The target is a BsuPI domain-containing intracellular proteinase inhibitor protein from Actinomycetota, or possibly one domain of it. Its site is a face of β-strands bordered by loops, with hydrophobic and aromatic side chains lying among charged ones.

The target's sequence is: MSGQPPDEVPSASGVEAFDGFDLQVMTDRTVYAPTQTVRISVTAANQGPRFVEHHYPGWQRYILSVRDERHREVAIDELDRTASTMAVDRWLPGQIAIWPSYWSQHRGPLVPAWSDEPPGPRAEPGRYRIRVDWLGREPGSRMRLAEAWSPFFELT

The starting design, a helical minibinder of 65 residues, is: GARATPEQIEIAFDIAEIIFKLFKESGGKDFDFEEEVAKNLPPEQQELLKQHPPLSEKLKQEAKR

Folding the sequences together gives this model.
Amino acid sequence: MSGQPPDEVPSASGVEAFDGFDLQVMTDRTVYAPTQTVRISVTAANQGPRFVEHHYPGWQRYILSVRDERHREVAIDELDRTASTMAVDRWLPGQIAIWPSYWSQHRGPLVPAWSDEPPGPRAEPGRYRIRVDWLGREPGSRMRLAEAWSPFFELT
Amino acid sequence: GARATPEQIEIAFDIAEIIFKLFKESGGKDFDFEEEVAKNLPPEQQELLKQHPPLSEKLKQEAKR
Repeated sequence: MSGQPPDEVPSASGVEAFDGFDLQVMTDRTVYAPTQTVRISVTAANQGPRFVEHHYPGWQRYILSVRDERHREVAIDELDRTASTMAVDRWLPGQIAIWPSYWSQHRGPLVPAWSDEPPGPRAEPGRYRIRVDWLGREPGSRMRLAEAWSPFFELT
Repeated sequence: GARATPEQIEIAFDIAEIIFKLFKESGGKDFDFEEEVAKNLPPEQQELLKQHPPLSEKLKQEAKR
């Protein structure tokens, strides 16, 4: 997947398009030193001329995980199983949303940036991607949920 | 097209970092998201939160975790 020097390859667009709705996942760098936090942006946009309505089982709009080269889960921002309130978003044409997330390079749950919880072990040097599984569904839809992947990035 | 710009993405990170810092400084007690936003964020960032309810909801819920 990557054979290029660090920091020369811009993160390729991780856009997944569904009926004019786009989901994009990016990291702020392509190579990280051991102590650098990985900043992750998830963006969603209605690129089409019509509104899009998405329903969600709780407050989370997506599940975010860090995957190694074999797509095995290394870290995950887990679904909040205590959430009981469904959410609904109505996306007007041209409307966007942006969610920041952070990964400390440690295996296991993504703890909030302000948390004092001890991290798991550091992920080994190597190449990784961010996977986002979008939880929104149009009413009555049985279509497969969208997934999007960031470009590869490297931990040194 | 209607895609997030690098500037909008950076603003989203700035907002998140301010909110998480304020939540950590509060010790989690009596954190009132709307009040802290009104007191502590520049008007530009407040407006972005109003225009993007899903971002506001994520930040509010993460502070409660």

All structures here are computed rather than measured, as is every judgement that a swap strengthens, weakens or preserves binding. Each trial makes a swap in the binder and is compared with the baseline, the best design so far. The binder meets the target mainly through its N-terminal loop, helix 1, helix 4 and the loops flanking helix 4.

Does E10D tend to improve binding or spoil it? It is predicted to do neither, and the baseline stays. E10, in binder helix 1, forms a salt bridge with target R39. Aspartate keeps the charge but is a methylene shorter, and it finds no lasting partner. Meanwhile, binder F20 gains contact with target A113, and binder E62 with target W114. Either the bridge is worth little or these gains offset its loss.

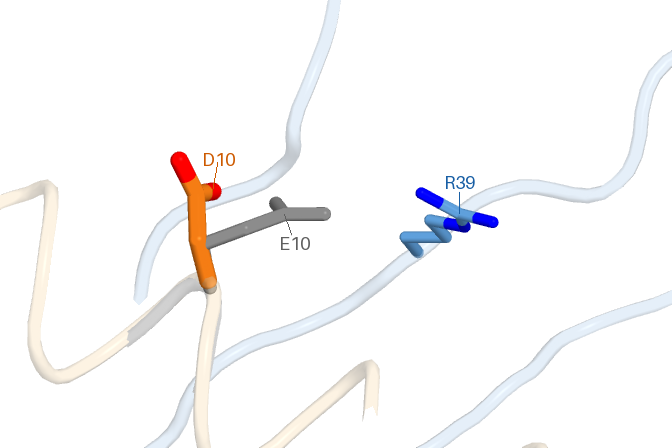
E10D beside target R39, with the old side chain gray, the new one orange and the target's residues blue. Only one of the repeated predictions is pictured each time, with dashes for its possible hydrogen bonds; the text counts only contacts that most of the models share.

Does binding rise after K58H? Yes, predicted binding rises, and this variant becomes the baseline. K58, in binder helix 4, lies against target W59 and W99 and hydrogen-bonds to the backbone of target P100. Histidine gives up W59 but keeps the rest. Elsewhere, binder F20 reaches target A113 and the backbone of binder A63 bonds to target W114, while hydrogen bonds from binder E17 to target Y102 and from the backbone of binder P54 to target W99 disappear. A compact ring may suit this spot better than a flexible lysine, though the mixed changes leave the cause uncertain.

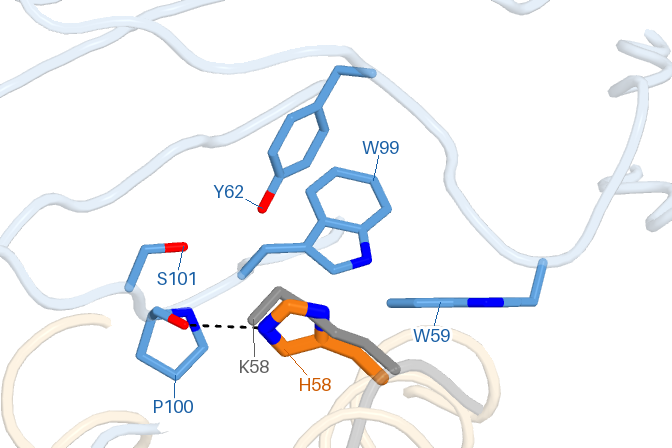
K58H with target W59, Y62, W99, P100 and S101.

Does the P54Q variant bind less well than the baseline? No, it is expected to bind about as well, and the baseline is unchanged. Early in binder helix 4, proline rests on target W99, whereas glutamine meets target Q95. Binder L55 and H58 gain contacts along the target strand carrying I98, but binder K24 loses target W114 and D116, and binder E17 no longer leans on target Y102. These gains and losses plausibly cancel.

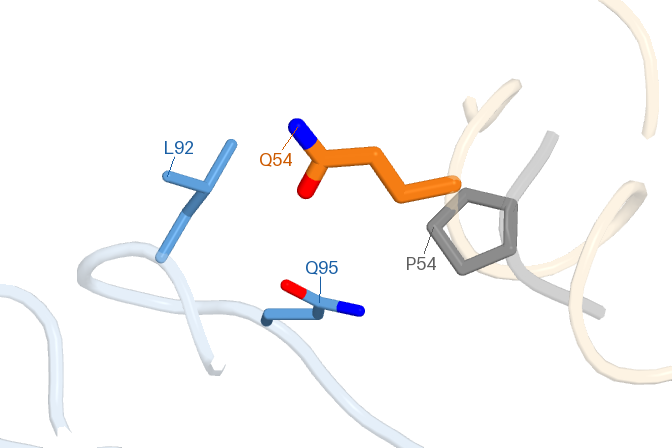
P54Q with target L92 and Q95, the old binder laid onto the new pose.

Does A2V favour binding or disfavour it? Neither, according to the prediction, so alanine stays. In the binder's N-terminal loop, either residue touches target G94 and hydrogen-bonds through its backbone to target Q47. A backbone bond needs no particular side chain, which may explain the tolerance. New contacts from binder P54 to target D89 and W99 bring no evident benefit.

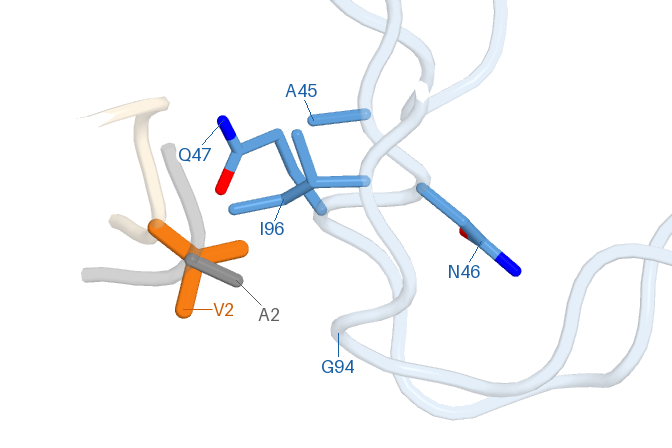
A2V with target A45, N46, Q47, G94 and I96.

Is A63I favourable or unfavourable for binding? It is computed to be favourable, and it joins K58H in the baseline. A63, in binder helix 4, makes a backbone hydrogen bond to target W114, which isoleucine only grazes, so the local contacts do not explain the gain. The benefit may be indirect: binder E17 recovers its hydrogen bond to target Y102, and binder R65 moves from target W59 to P112.

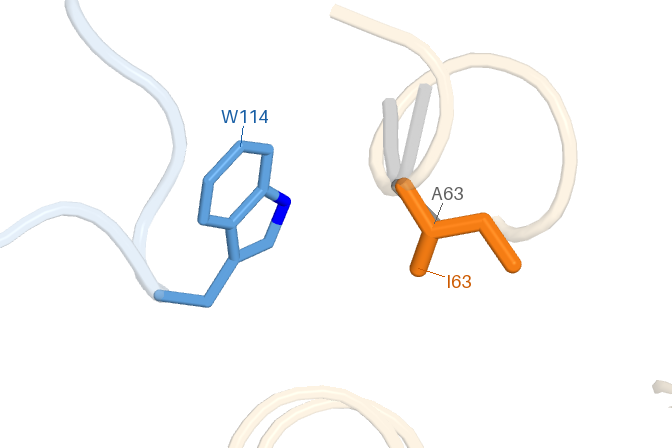
A63I beside target W114.

Does F20L tend to improve binding or spoil it? It is predicted to spoil it, so phenylalanine stays. F20, in binder helix 1, nestles against target Y102, A113 and W114, while leucine reaches only W114. Binder K24 also loses its salt bridge to target D116, and binder R65 its contact with target P112. Leucine is hydrophobic too, but this aromatic patch seems to need the breadth of a ring.

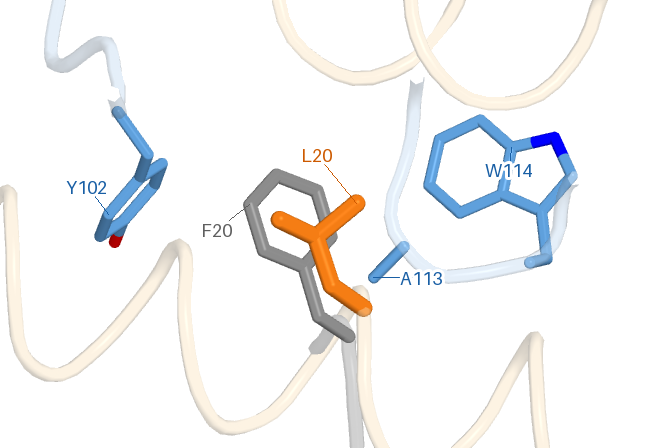
F20L with target Y102, A113 and W114.

Does binding rise after E57M? No, modelled binding stays flat, and the swap is set aside. E57, in binder helix 4, forms a salt bridge with target R61 but also sits near the negative charge of target D89. Methionine holds no consistent contact. Removing an attraction and a repulsion together may leave the balance where it was.

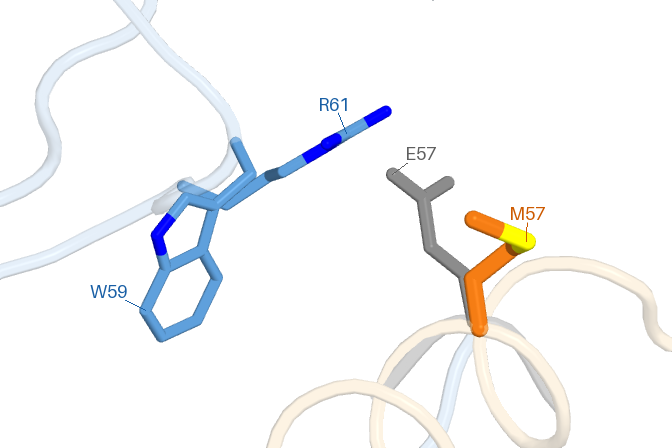
E57M with target W59 and R61.

Does the H52P variant bind less well than the baseline? Yes, it is expected to bind less well, and histidine stays. In the binder loop before helix 4, H52 lies against target I96 and hydrogen-bonds to its backbone. Proline has no hydrogen to donate, and its backbone bonds to target Q95 instead. Binder P54 leaves target A97 and W99, while binder P53 meets target D89 and W91 and binder A2 meets target I96. A run of three prolines probably forces a less suitable loop shape.

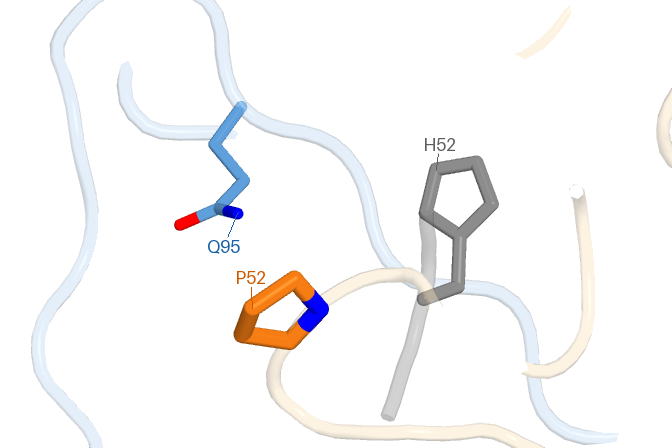
H52P beside target Q95, the old binder laid onto the new pose.

Does E34Q favour binding or disfavour it? The prediction suggests neither, and the baseline stands. Position 34 is in binder helix 2, where neither glutamate nor glutamine keeps contact with the target. Removing a charge away from the interface apparently matters little.

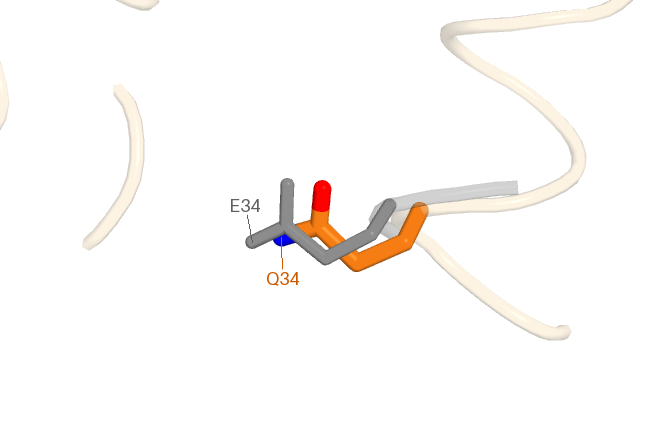
E34Q, with no target residue close enough to be drawn.

Is A16L favourable or unfavourable for binding? It is computed to be unfavourable and is dropped. A16, in binder helix 1, sits against target P100, and leucine additionally touches target Y102 and W114. Along the same helix, however, I9 loses target I98, F13 loses target S41 and E17 loses its salt bridge to target R39, which pairs with binder E10 instead. The larger side chain probably pushes the helix out of position, so extra contact at one residue costs its neighbours their fit.

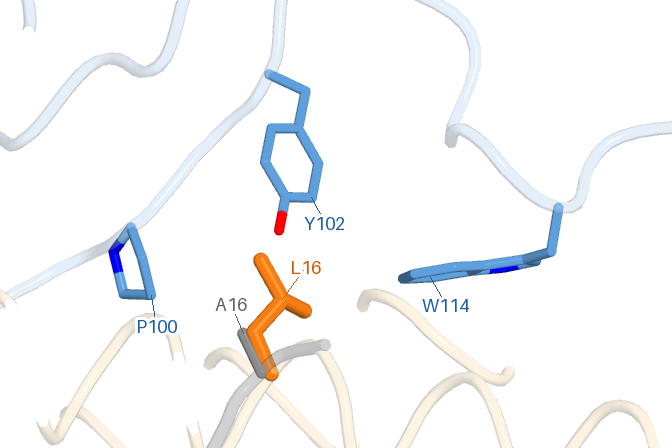
A16L with target P100, Y102 and W114.

Does E17L tend to improve binding or spoil it? It spoils predicted binding, so glutamate stays. E17, in binder helix 1, forms a salt bridge with target R39 and both hydrogen-bonds to and rests against target Y102. Leucine merely brushes Y102. It can supply neither the charge nor the hydrogen bond, which is the likely cost.

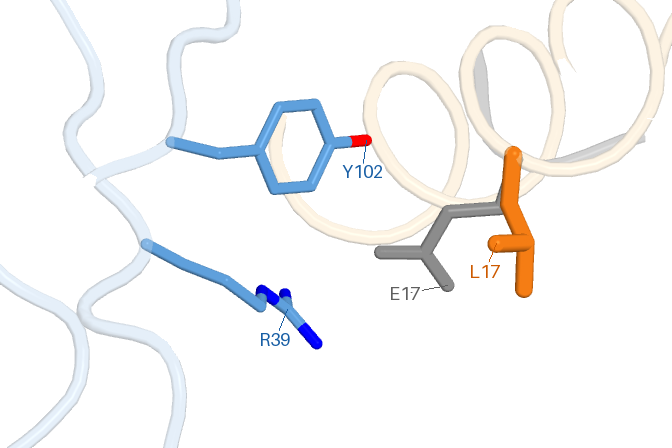
E17L with target R39 and Y102.

Does binding rise after I9L? No, modelled binding is level, and the baseline holds. I9, in binder helix 1, touches target T43 and I98, and its isomer leucine keeps only I98. Binder E10 gains a salt bridge to target R39, and the backbone of binder F13 a hydrogen bond to target Y102, which may make up the difference.

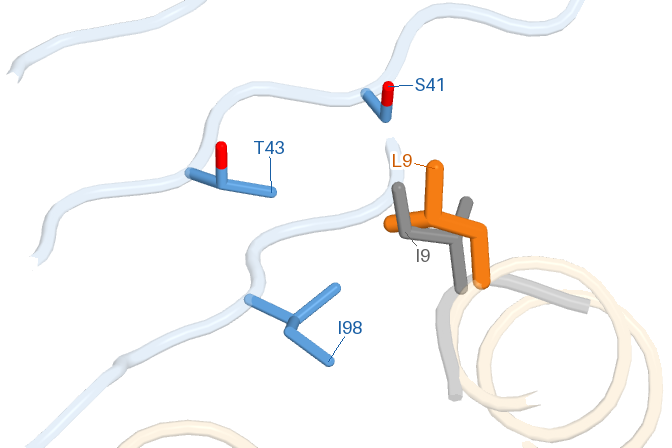
I9L with target S41, T43 and I98.

Does the I9V variant bind less well than the baseline? No, it is expected to bind about as well, though isoleucine stays. Valine keeps the branched shape but is a carbon smaller, and it only skims target S41, T43 and I98. Together with the leucine trial, this suggests that close packing at binder position 9 contributes little.

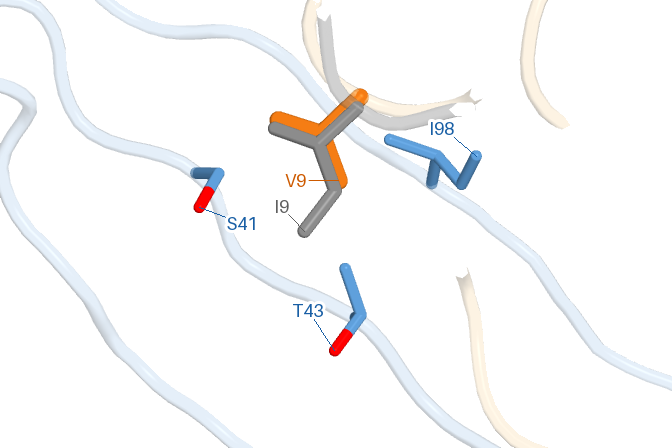
I9V with target S41, T43 and I98.

Does E17Y favour binding or disfavour it? It is predicted to disfavour it and is not kept. Tyrosine at this helix 1 position loses the salt bridge to target R39 and the hydrogen bond to target Y102, whose ring it hardly reaches. Binder E10 picks up target R39 and binder R65 touches target W59, evidently without compensating. Since leucine also falls short, binder position 17 seems to depend on its carboxylate.

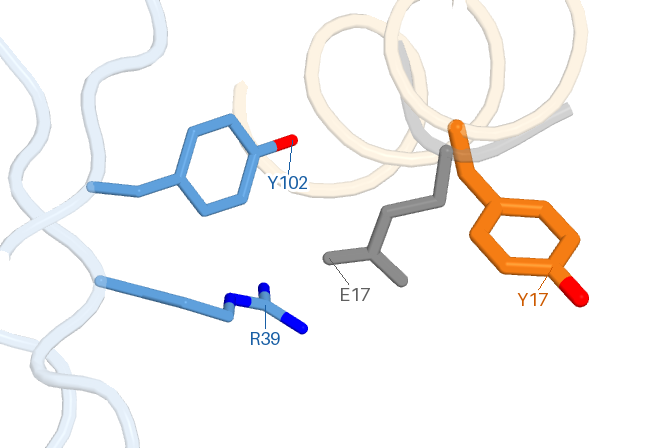
E17Y with target R39 and Y102.

Is G1N favourable or unfavourable for binding? Neither; the computed effect looks neutral, and glycine stays. At the binder's N-terminus, both residues make only glancing contact with target Q47. A chain end is often mobile, which may be why the added amide finds no firm partner.

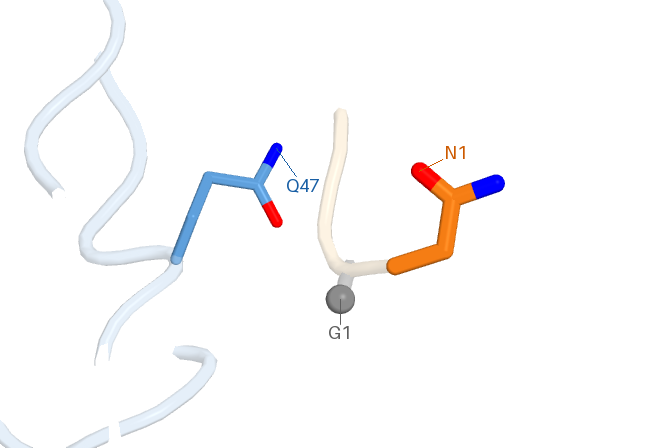
G1N beside target Q47.

Does R3Y tend to improve binding or spoil it? It is predicted to spoil it, so arginine stays. R3, in the binder's N-terminal loop, forms a salt bridge with target D22. Tyrosine touches and hydrogen-bonds to D22 but lacks the positive charge. Binder A2 also loses target G94, and binder I9 loses target T43, suggesting that the charge pair helps seat this end of the binder.

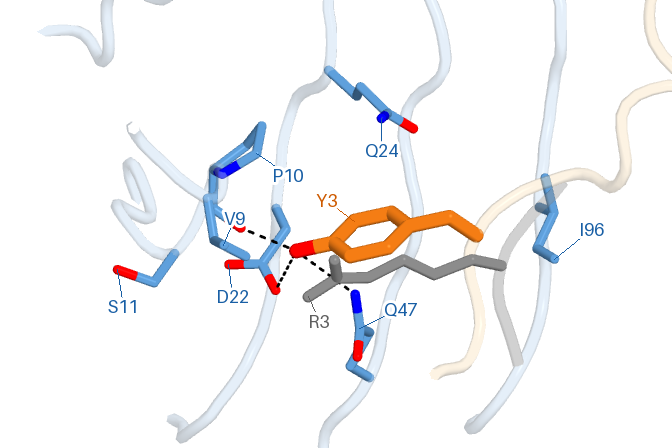
R3Y with target D22 and nearby target residues, including Q24, Q47 and I96.

Does binding rise after P54Q on the K58H+A63I baseline? Yes, predicted binding rises, and the swap is carried forward. Here glutamine in binder helix 4 lies against target A97 and W99, just as proline does, while binder I9 loses target I98. These contacts do not explain the gain. Without A63I, the same swap looks neutral and glutamine meets target Q95, so its value may depend on the rest of the helix.

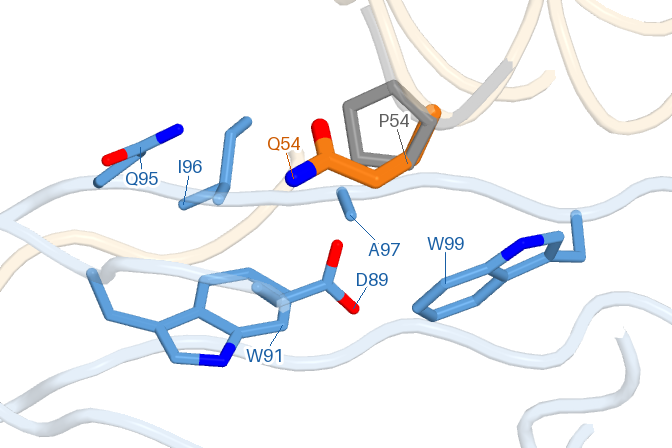
P54Q with target D89, W91, Q95, I96, A97 and W99.

The best design overall is P54Q+K58H+A63I. It is predicted to bind far better than the start, and its interface is modelled with confidence.

Its sequence is: GARATPEQIEIAFDIAEIIFKLFKESGGKDFDFEEEVAKNLPPEQQELLKQHPQLSEHLKQEIKR

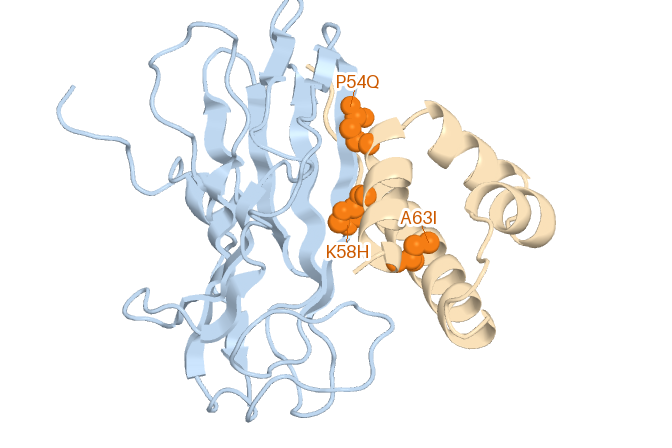
The whole final complex, with the target pale blue, the binder pale orange and the side chains changed by P54Q+K58H+A63I as orange spheres.

The predictions favour a binder whose helix 1 fits closely over target P100 and Y102. That means a small residue at binder position 16, a carboxylate at 17 for target R39 and Y102, and an aromatic ring at 20 for target Y102, A113 and W114. Binder F13 spreads from target R39 to Y102, and binder F23 rests on target W114, though no trial tests either. In the binder's loops, they favour a positive charge at 3 facing target D22 and histidine at 52 against target I96.

In binder helix 4, the predictions favour histidine at 58 against target W99 and P100, isoleucine at 63 and, with that isoleucine present, glutamine at 54 against target A97 and W99. Binder positions 1, 2, 9, 10, 34 and 57 tolerate the swaps tried. The changes to avoid in the binder, on these predictions, are adding bulk at 16, removing the charge at 3 or 17, trading the ring at 20 for leucine, and placing proline at 52.